An asparagine lay at the heart of the site, on a helix and just after a glycine, offering an amide able both to donate and to accept hydrogen bonds. It belonged to an HPt domain-containing protein from Bermanella, and the binder was a nanobody. All structures and binding outcomes described here were computed, and none was measured.

The target sequence, possibly one domain of the full protein, was: MSDWPSQLPGLDINQALTQLGGKKNLYLRLMGMFMDGHAQDAEHIRAAANNQDWTSVYEINHALKGVTGNIAATDLYQLCVALDAKLKQENHDVAEELDQMPGAMAQLLESVETVKNLPAE

The starting nanobody was: QVQLVESGGGLVQPRGSLRLSCAASGFTSSYLIMSWYRQAPGKEREMVSTIFILFDEKNYSDSVKGRFTISRDNAKNTVYLHMNSLKPEDTAVYYCNAGLTPDGPWGQGTQVTVSS

Modelled complex:
Amino acid sequence: MSDWPSQLPGLDINQALTQLGGKKNLYLRLMGMFMDGHAQDAEHIRAAANNQDWTSVYEINHALKGVTGNIAATDLYQLCVALDAKLKQENHDVAEELDQMPGAMAQLLESVETVKNLPAE
Amino acid sequence: QVQLVESGGGLVQPRGSLRLSCAASGFTSSYLIMSWYRQAPGKEREMVSTIFILFDEKNYSDSVKGRFTISRDNAKNTVYLHMNSLKPEDTAVYYCNAGLTPDGPWGQGTQVTVSS
Repeated sequence: MSDWPSQLPGLDINQALTQLGGKKNLYLRLMGMFMDGHAQDAEHIRAAANNQDWTSVYEINHALKGVTGNIAATDLYQLCVALDAKLKQENHDVAEELDQMPGAMAQLLESVETVKNLPAE
Repeated sequence: QVQLVESGGGLVQPRGSLRLSCAASGFTSSYLIMSWYRQAPGKEREMVSTIFILFDEKNYSDSVKGRFTISRDNAKNTVYLHMNSLKPEDTAVYYCNAGLTPDGPWGQGTQVTVSS
């Protein structure tokens, strides 16, 4: 814990490690699963929205909300929450959220790479 | 929105056992982490146990290791805390939480009281 930053852009490391009992290797496994399955989700959401495929937007975003919660990816998580709330109301005025997601994802991916290069216990 | 409902608390004698349940609604397969916390009067809320659903990996605080077991029922979206060999210091309100975000929903909790 003292070897790692408490946070990086878009990533609340201290919150995650507090809940994980300081188990850095477990946190790295969660981030690996995120990278393997969800690193392209912002692109897929945008593509689905461009096709007006709102069922796919909802499904992809709902999954992304959960997995960003698994790694304390707070900025992207909050965008997912906002988008999810609008979609549940059948509100497709979501340009604000969609415009921010690619940047938030890119920021998160850089922070995850930084953490992966930190010394693990 | 994920909603979590804890149940199964009660009064039990020392060395007794209880099973707590955390029923989740709005929970999807993308949520990989469920945790139990507890808060005794005048103390901070502390982690008790965590289950990493896809990894089938479980974590326990040192104070409960060997006595408590966390498990899940995938069909019901329910996580359990099996508490054995209960001690008076286990007396607390027990809460469940999903994910690693600090603002996740906290239910009303379920009271566990260990006394003779």

Residues are numbered sequentially along each chain, without an antibody numbering scheme. In the starting model, the nanobody's CDR1 lay over that asparagine, target N70. CDR2 covered target L20, L26, L30 and M33, while CDR3 reached from target Q15 across to Y77 and Q78. Each round changed the parent, meaning the best design up to that point, and was compared with it.

Round 1 made the changes Y31W/F55M. In CDR1, Y31 had rested on target G66, and in CDR2, F55 had covered target L26, R29, L30 and M33. The pair was predicted to reduce binding. The variant could not be placed reliably on the target. A bulkier ring at 31 or the loss of a flat one at 55 might have been responsible, but the two could not be separated.

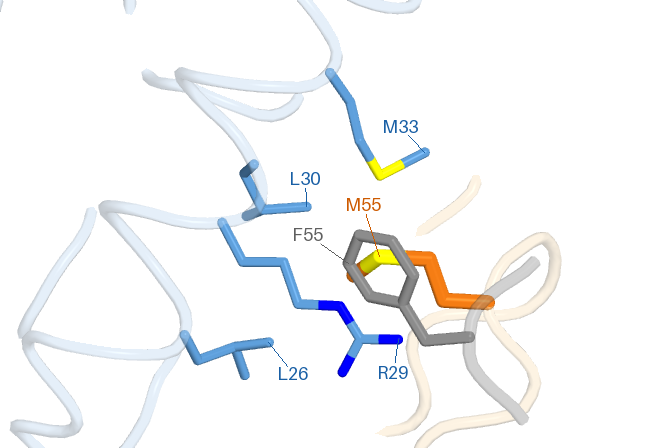
F55M is shown with target L26, R29, L30 and M33, with the old side chain gray, the new one orange and the target's residues blue. These views use one predicted model apiece and draw its polar contacts as dashes; the text counts only contacts that most of the models share.

Round 2 tested S30L in CDR1. The serine had sat against target A63, with a backbone hydrogen bond to target N70. The computed verdict was a loss. No convincing complex emerged, perhaps because a leucine needed more room than was available so close to the target helix.

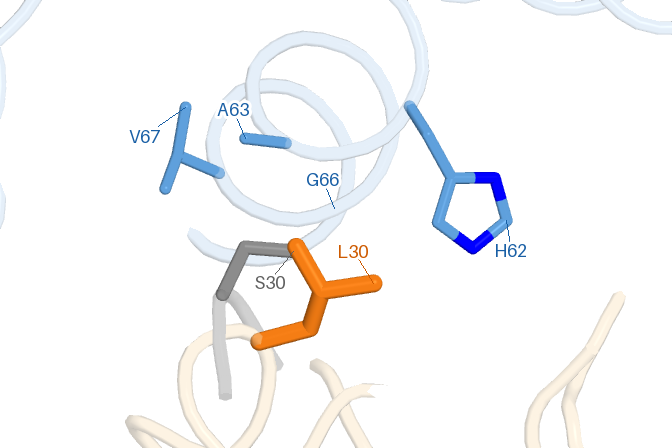
S30L is shown with target H62, A63, G66 and V67.

Round 3 tested L100G in CDR3. The leucine had nestled among target A16, Q19, N70 and I71, while its backbone hydrogen-bonded to target Q15 and to the backbone of G69. Taken on its own, the change appeared to disfavor binding in the model. The binder's position became uncertain. Glycine probably left the leucine's niche empty and loosened the stretch of backbone that made those bonds.

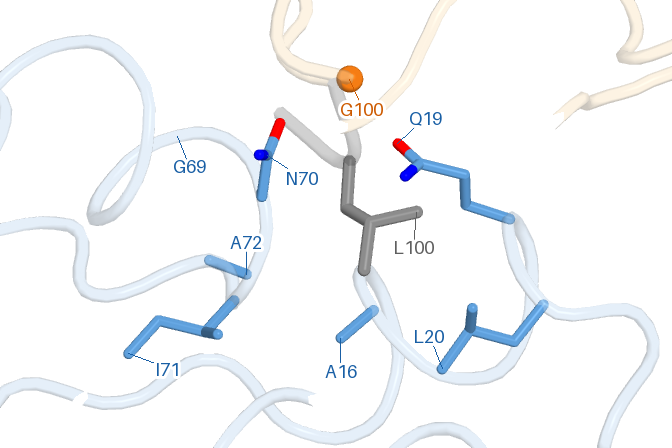
L100G is shown with target A16, Q19, L20, G69, N70 and I71.

Round 4 tested Y31G, removing the ring that had lain on target G66. Predicted recognition of the target was poorer. There was no dependable structure to inspect, but a glycine in a helix leaves a flat, exposed patch, and the tyrosine plausibly suited it as a cover.

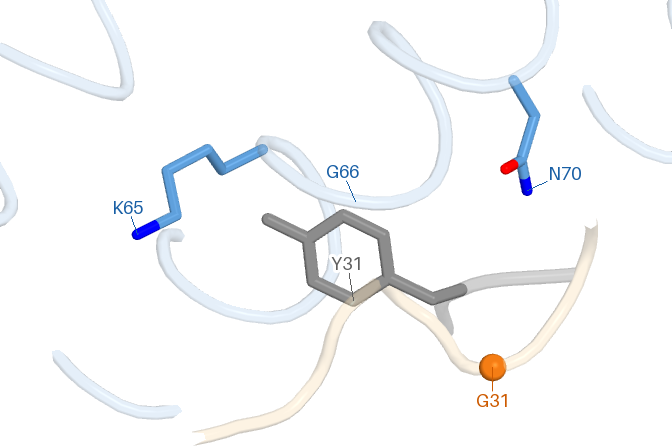
Y31G is shown laid onto the earlier design's pose, with target K65, G66 and N70.

Round 5 combined L32Y/I33A in CDR1. Both old residues had touched target N70, and L32 had also made a backbone hydrogen bond to it. The combination was a likely setback for predicted binding. The model settled on no clear arrangement. Added bulk at 32, lost bulk at 33 or both could have disturbed the fit around the asparagine.

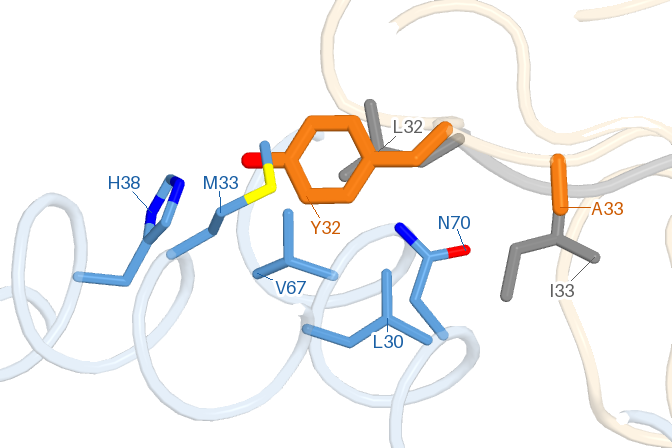
L32Y/I33A is shown with target L30, M33, V67 and N70.

Round 6 combined T28V/I33L, also in CDR1. T28 had leaned on target H62, and I33 on target N70. The expected effect was to weaken binding. The docking was too doubtful to yield contacts. One change removed a hydroxyl and the other moved a side-chain branch away from the backbone, and either might have mattered.

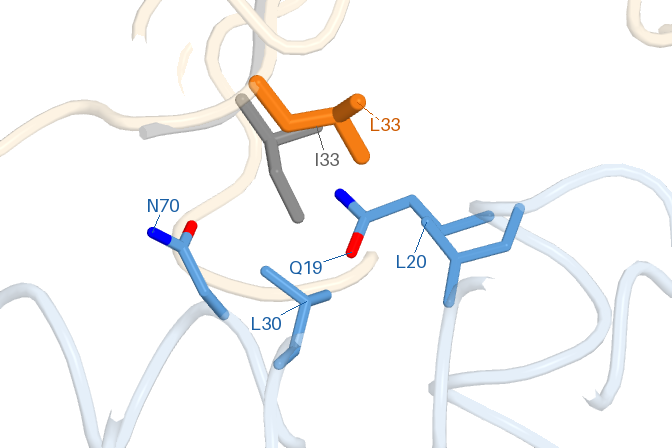
I33L is shown with target Q19, L20, L30 and N70.

Round 7 tested L100N, replacing the leucine held among target A16, Q19, N70 and I71. The binding prediction was a loss. Again no trustworthy complex formed. Asparagine is roughly leucine's shape, so the likely difficulty was burying a polar amide among largely nonpolar surfaces.

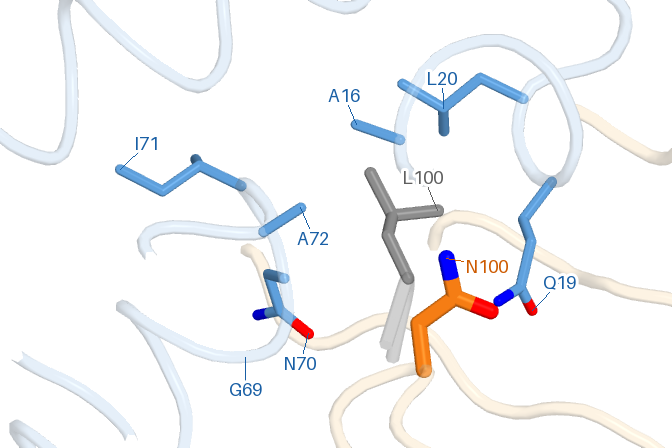
L100N is shown with target A16, Q19, L20, N70 and I71.

Round 8 combined I33V/P102K. I33 had pressed against target N70, and P102, in CDR3, against target Q15. Taken together, the changes appeared to favor binding in the model, and the variant became the parent. V33 only grazed target L30 and N70, while K102 kept the contact with Q15. These contacts did not explain the gain. The shorter valine might have eased crowding, or removing the proline might have let CDR3 settle differently.

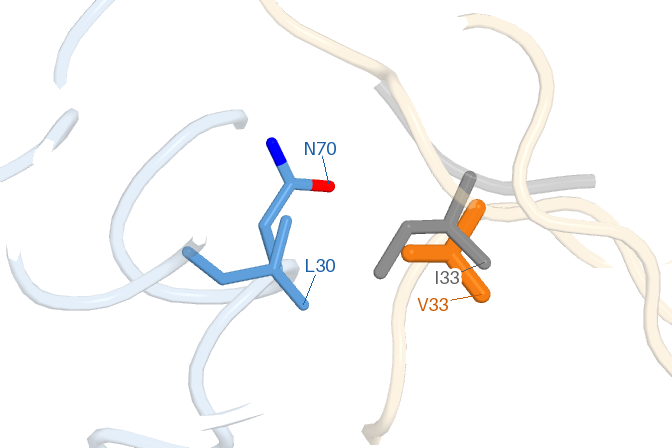
I33V is shown with target L30 and N70.

Round 9 tested F52M in CDR2, where the phenylalanine had lain on target L20, L26 and L30. Predicted recognition was better, and the change was carried forward. The methionine reached the same leucines, and binder S30 regained contact with target A63. A flexible nonpolar chain may have fitted this patch more easily than a rigid ring, letting the neighboring loop seat itself.

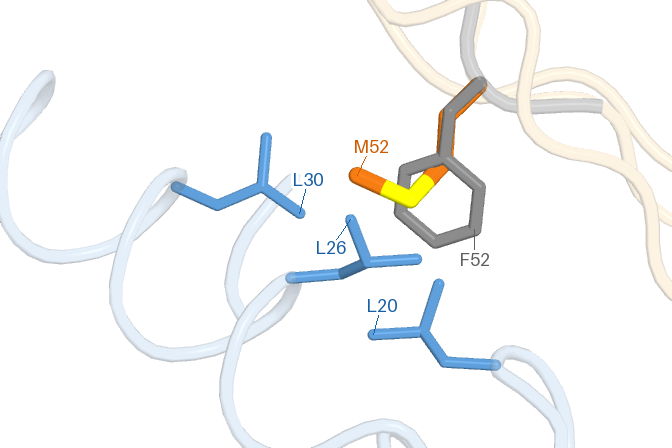
F52M is shown with target L20, L26 and L30.

Round 10 tested M52V, shortening the side chain that now spanned target L20, L26 and L30. This was a likely improvement in computed binding, and it too entered the parent. The valine reached only L26. However, binder F55 gained contact with target L26, and binder K58 made a backbone hydrogen bond to target K23, although the one from binder G104 to target Y77 was lost. The progression from phenylalanine through methionine to valine suggested that less bulk at 52 let the rest of CDR2 lie closer.

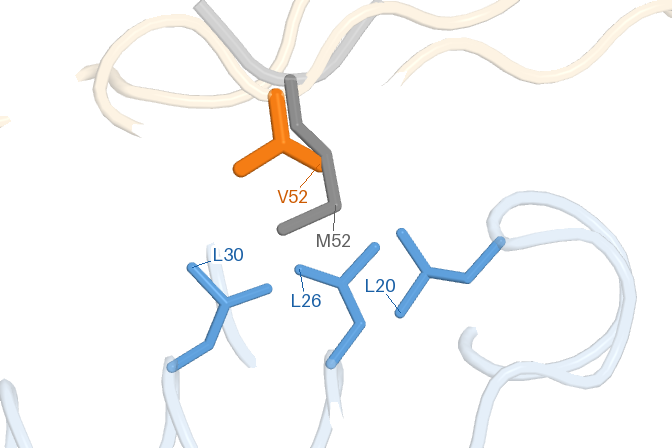
M52V is shown with target L20, L26 and L30.

Round 11 combined F55W/P105F. F55 had covered target L26, R29 and M33, while P105, in CDR3, had just brushed target Y77. Relative to the parent, the pair was predicted to reduce binding. W55 added target L30 to the earlier partners, and F105 lay against target K65. The extra contacts did not account for a loss, though either large ring might have strained its loop.

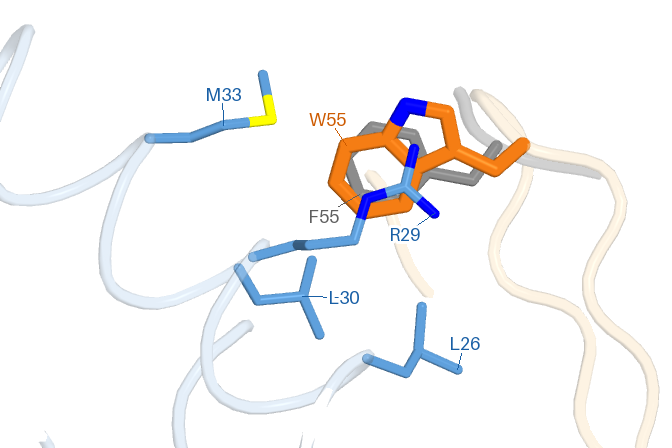
F55W is shown with target L26, R29, L30 and M33.

Round 12 tested S29F at a CDR1 position that had made no lasting contact with the target. The computed verdict was essentially no change, so the parent was retained. The phenylalanine also found no stable partner, which probably explained its small effect. Backbone hydrogen bonds appeared from binder G26 to target H62 and from binder V33 to target N70, without evident benefit.

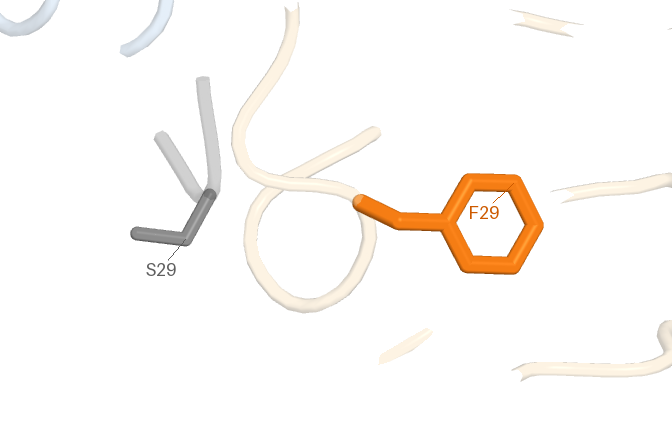
S29F is shown with the old binder laid onto the new pose and no target residue close enough to be drawn.

Round 13 tested T101V in CDR3, where the threonine had touched target G69. By itself, the change appeared binding-neutral in the model and was not kept. The valine held on to G69 and also met target A72 and Y77. Exchanging a hydroxyl for a methyl barely alters size, so these new contacts may have been too light to matter.

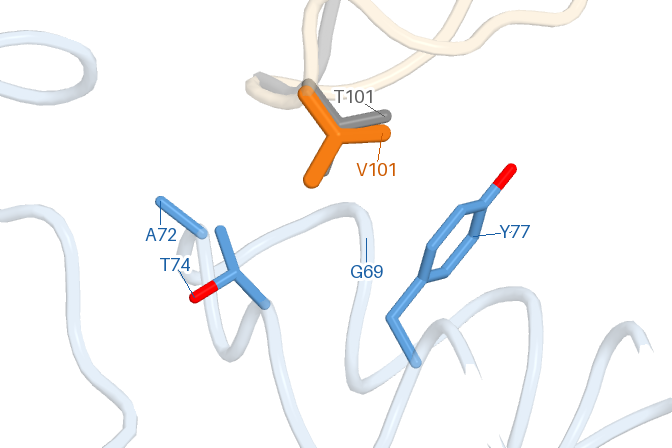
T101V is shown with target G69, A72, T74 and Y77.

Round 14 tested L100Q. In this parent the leucine had been surrounded by target A16, Q19, L20, Y27 and N70, with its backbone hydrogen-bonded to that of G69. Predicted recognition was far poorer. The variant had no credible placement on the target. Together with the glycine and asparagine results, this suggested that the niche needed to be filled, and with a nonpolar side chain.

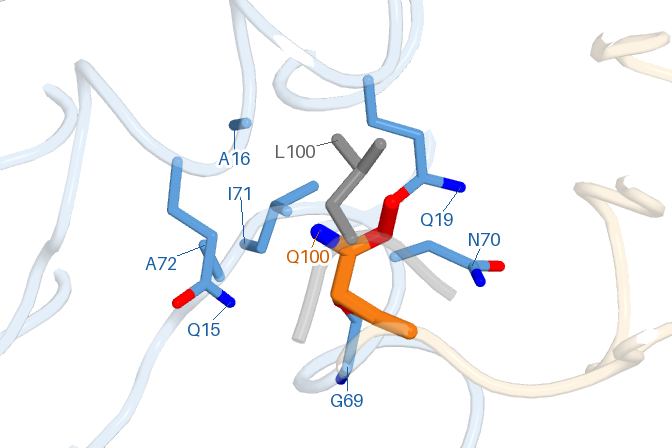
L100Q is shown with target Q15, A16, Q19, G69, N70 and I71.

Round 15 tested L32A. The leucine had contacted target M33 and N70 and made a backbone hydrogen bond to N70. For predicted binding this was likely a wash, and the parent stood. Alanine gave up the packing but preserved the hydrogen bond, implying that the backbone mattered more here than the leucine side chain.

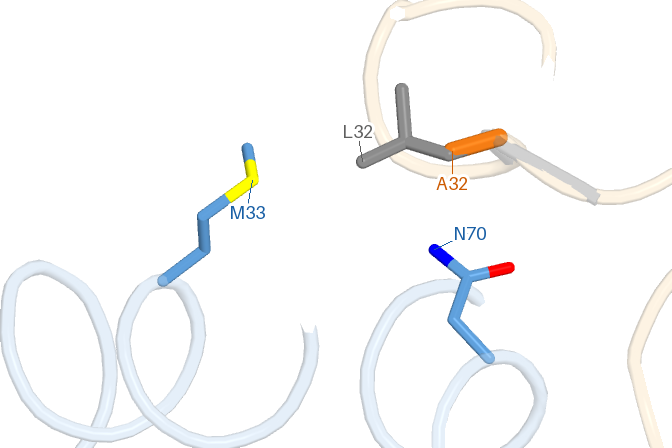
L32A is shown with target M33 and N70.

Round 16 combined F55A/P105L. F55 had spread over target L26, R29 and M33, and P105 had lain at the edge of target Y77. The expected effect was to weaken binding greatly. A55 scarcely reached L26 and R29 and no longer met M33, while L105 remained marginal to Y77. Uncovering the nonpolar patch was a plausible cause, but replacing the proline could also have contributed.

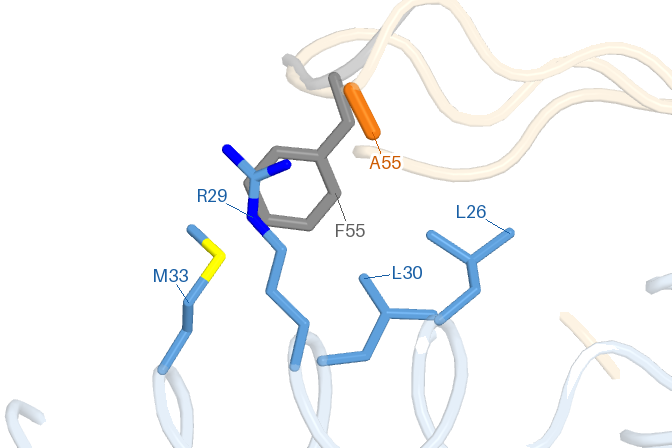
F55A is shown with target L26, R29, L30 and M33.

Round 17 combined L32N/T101L. L32 had touched target M33 and N70, with its backbone bonded to N70, and T101 had rested on target G69. The binding prediction was a gain, and both changes passed into the parent. N32 kept only the backbone hydrogen bond. L101 lay against target A72, T74 and Y77, and binder L100 regained contact with target I71. The leucine may have filled a surface that threonine and valine were too short to cover, although neither change was tested alone.

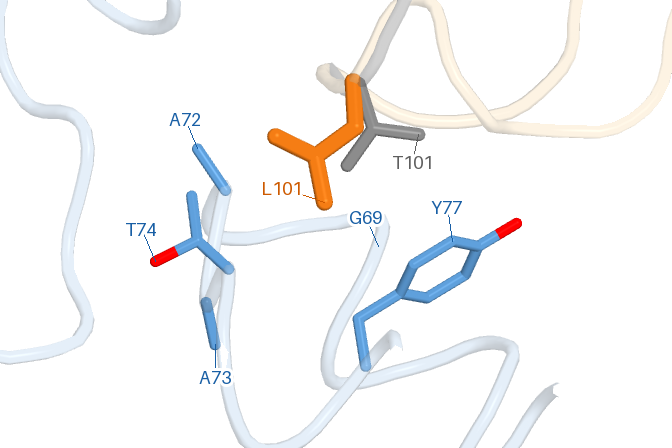
T101L is shown with target G69, A72, T74 and Y77.

Round 18 tested Y31V, again replacing the tyrosine over target G66. On its own, the change appeared to disfavor binding in the model. The valine lost G66 and made only a glancing contact with target N70, and the return of the backbone hydrogen bond from binder G104 to target Y77 did not compensate. Like glycine, valine was probably too small to cover the flat patch.

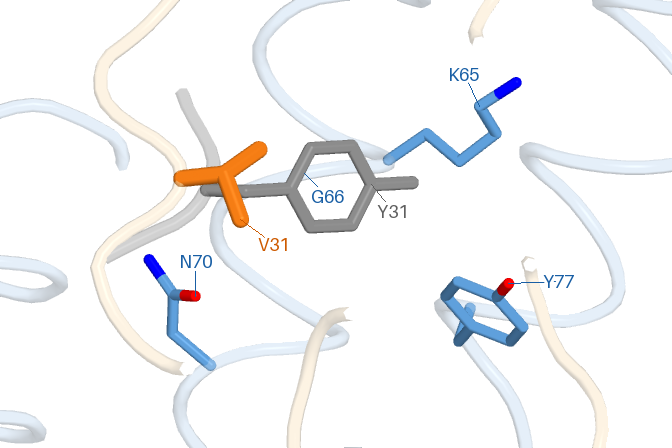
Y31V is shown with target K65, G66, N70 and Y77.

Round 19 combined L101V/D103G in CDR3. L101 had lain on target A72, T74 and Y77, and D103 had hydrogen-bonded to target Q78. Predicted recognition was poorer. V101 touched G69, A72 and Y77 but not T74, G103 merely skimmed Y77, and binder L100 lost target I71. Both the reduced packing and the missing bond to Q78 could have been costly.

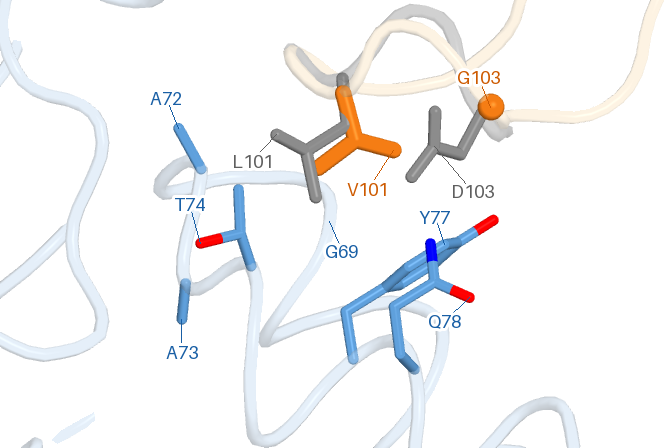
L101V/D103G is shown with target G69, A72, T74, Y77 and Q78.

The best design was therefore the one from round 17, carrying L32N/I33V/F52V/T101L/P102K. It was predicted to bind far better than the starting nanobody, and its interface was modelled with confidence.

Its sequence was: QVQLVESGGGLVQPRGSLRLSCAASGFTSSYNVMSWYRQAPGKEREMVSTIVILFDEKNYSDSVKGRFTISRDNAKNTVYLHMNSLKPEDTAVYYCNAGLLKDGPWGQGTQVTVSS

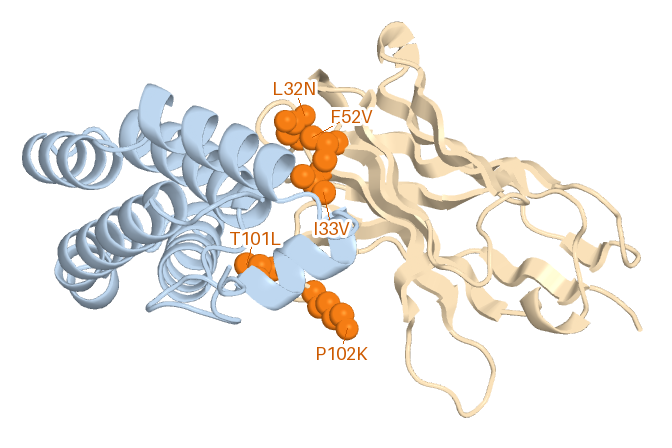
The whole final complex is shown with the target pale blue, the binder pale orange and the side chains that differ from the start as orange spheres.

The predictions favored a binder anchored by leucine at 100, with its side chain among target A16, Q19, L20, N70, I71 and A72 and its backbone bonded to Q15 and G69. They also favored tyrosine at 31 over target G66, and a small serine at 30 beside target A63. Target N70 was held by backbone hydrogen bonds from binder positions 30 and 32, and the side chain at 32 could be small or polar. On the target's nonpolar patch, a compact valine at 52 did best, next to a phenylalanine at 55 that covered L26, R29 and M33.

Leucine at 101 against target A72, T74 and Y77, valine at 33, lysine at 102 and aspartate at 103 bonded to target Q78 belonged to the favored design, but their support came only from paired changes. Untested polar contacts completed the model, including hydrogen bonds from binder S35 and Y37 to target Q19 and a salt bridge from binder E57 to target K23.

The predictions argued against glycine or an amide at 100, leucine at 30, a small residue at 31 and bulk at 52. Less decisively, they argued against replacing F55 and P105 together. Overall they favored side chains sized to their places on the target, since more contacts did not reliably mean better predicted binding.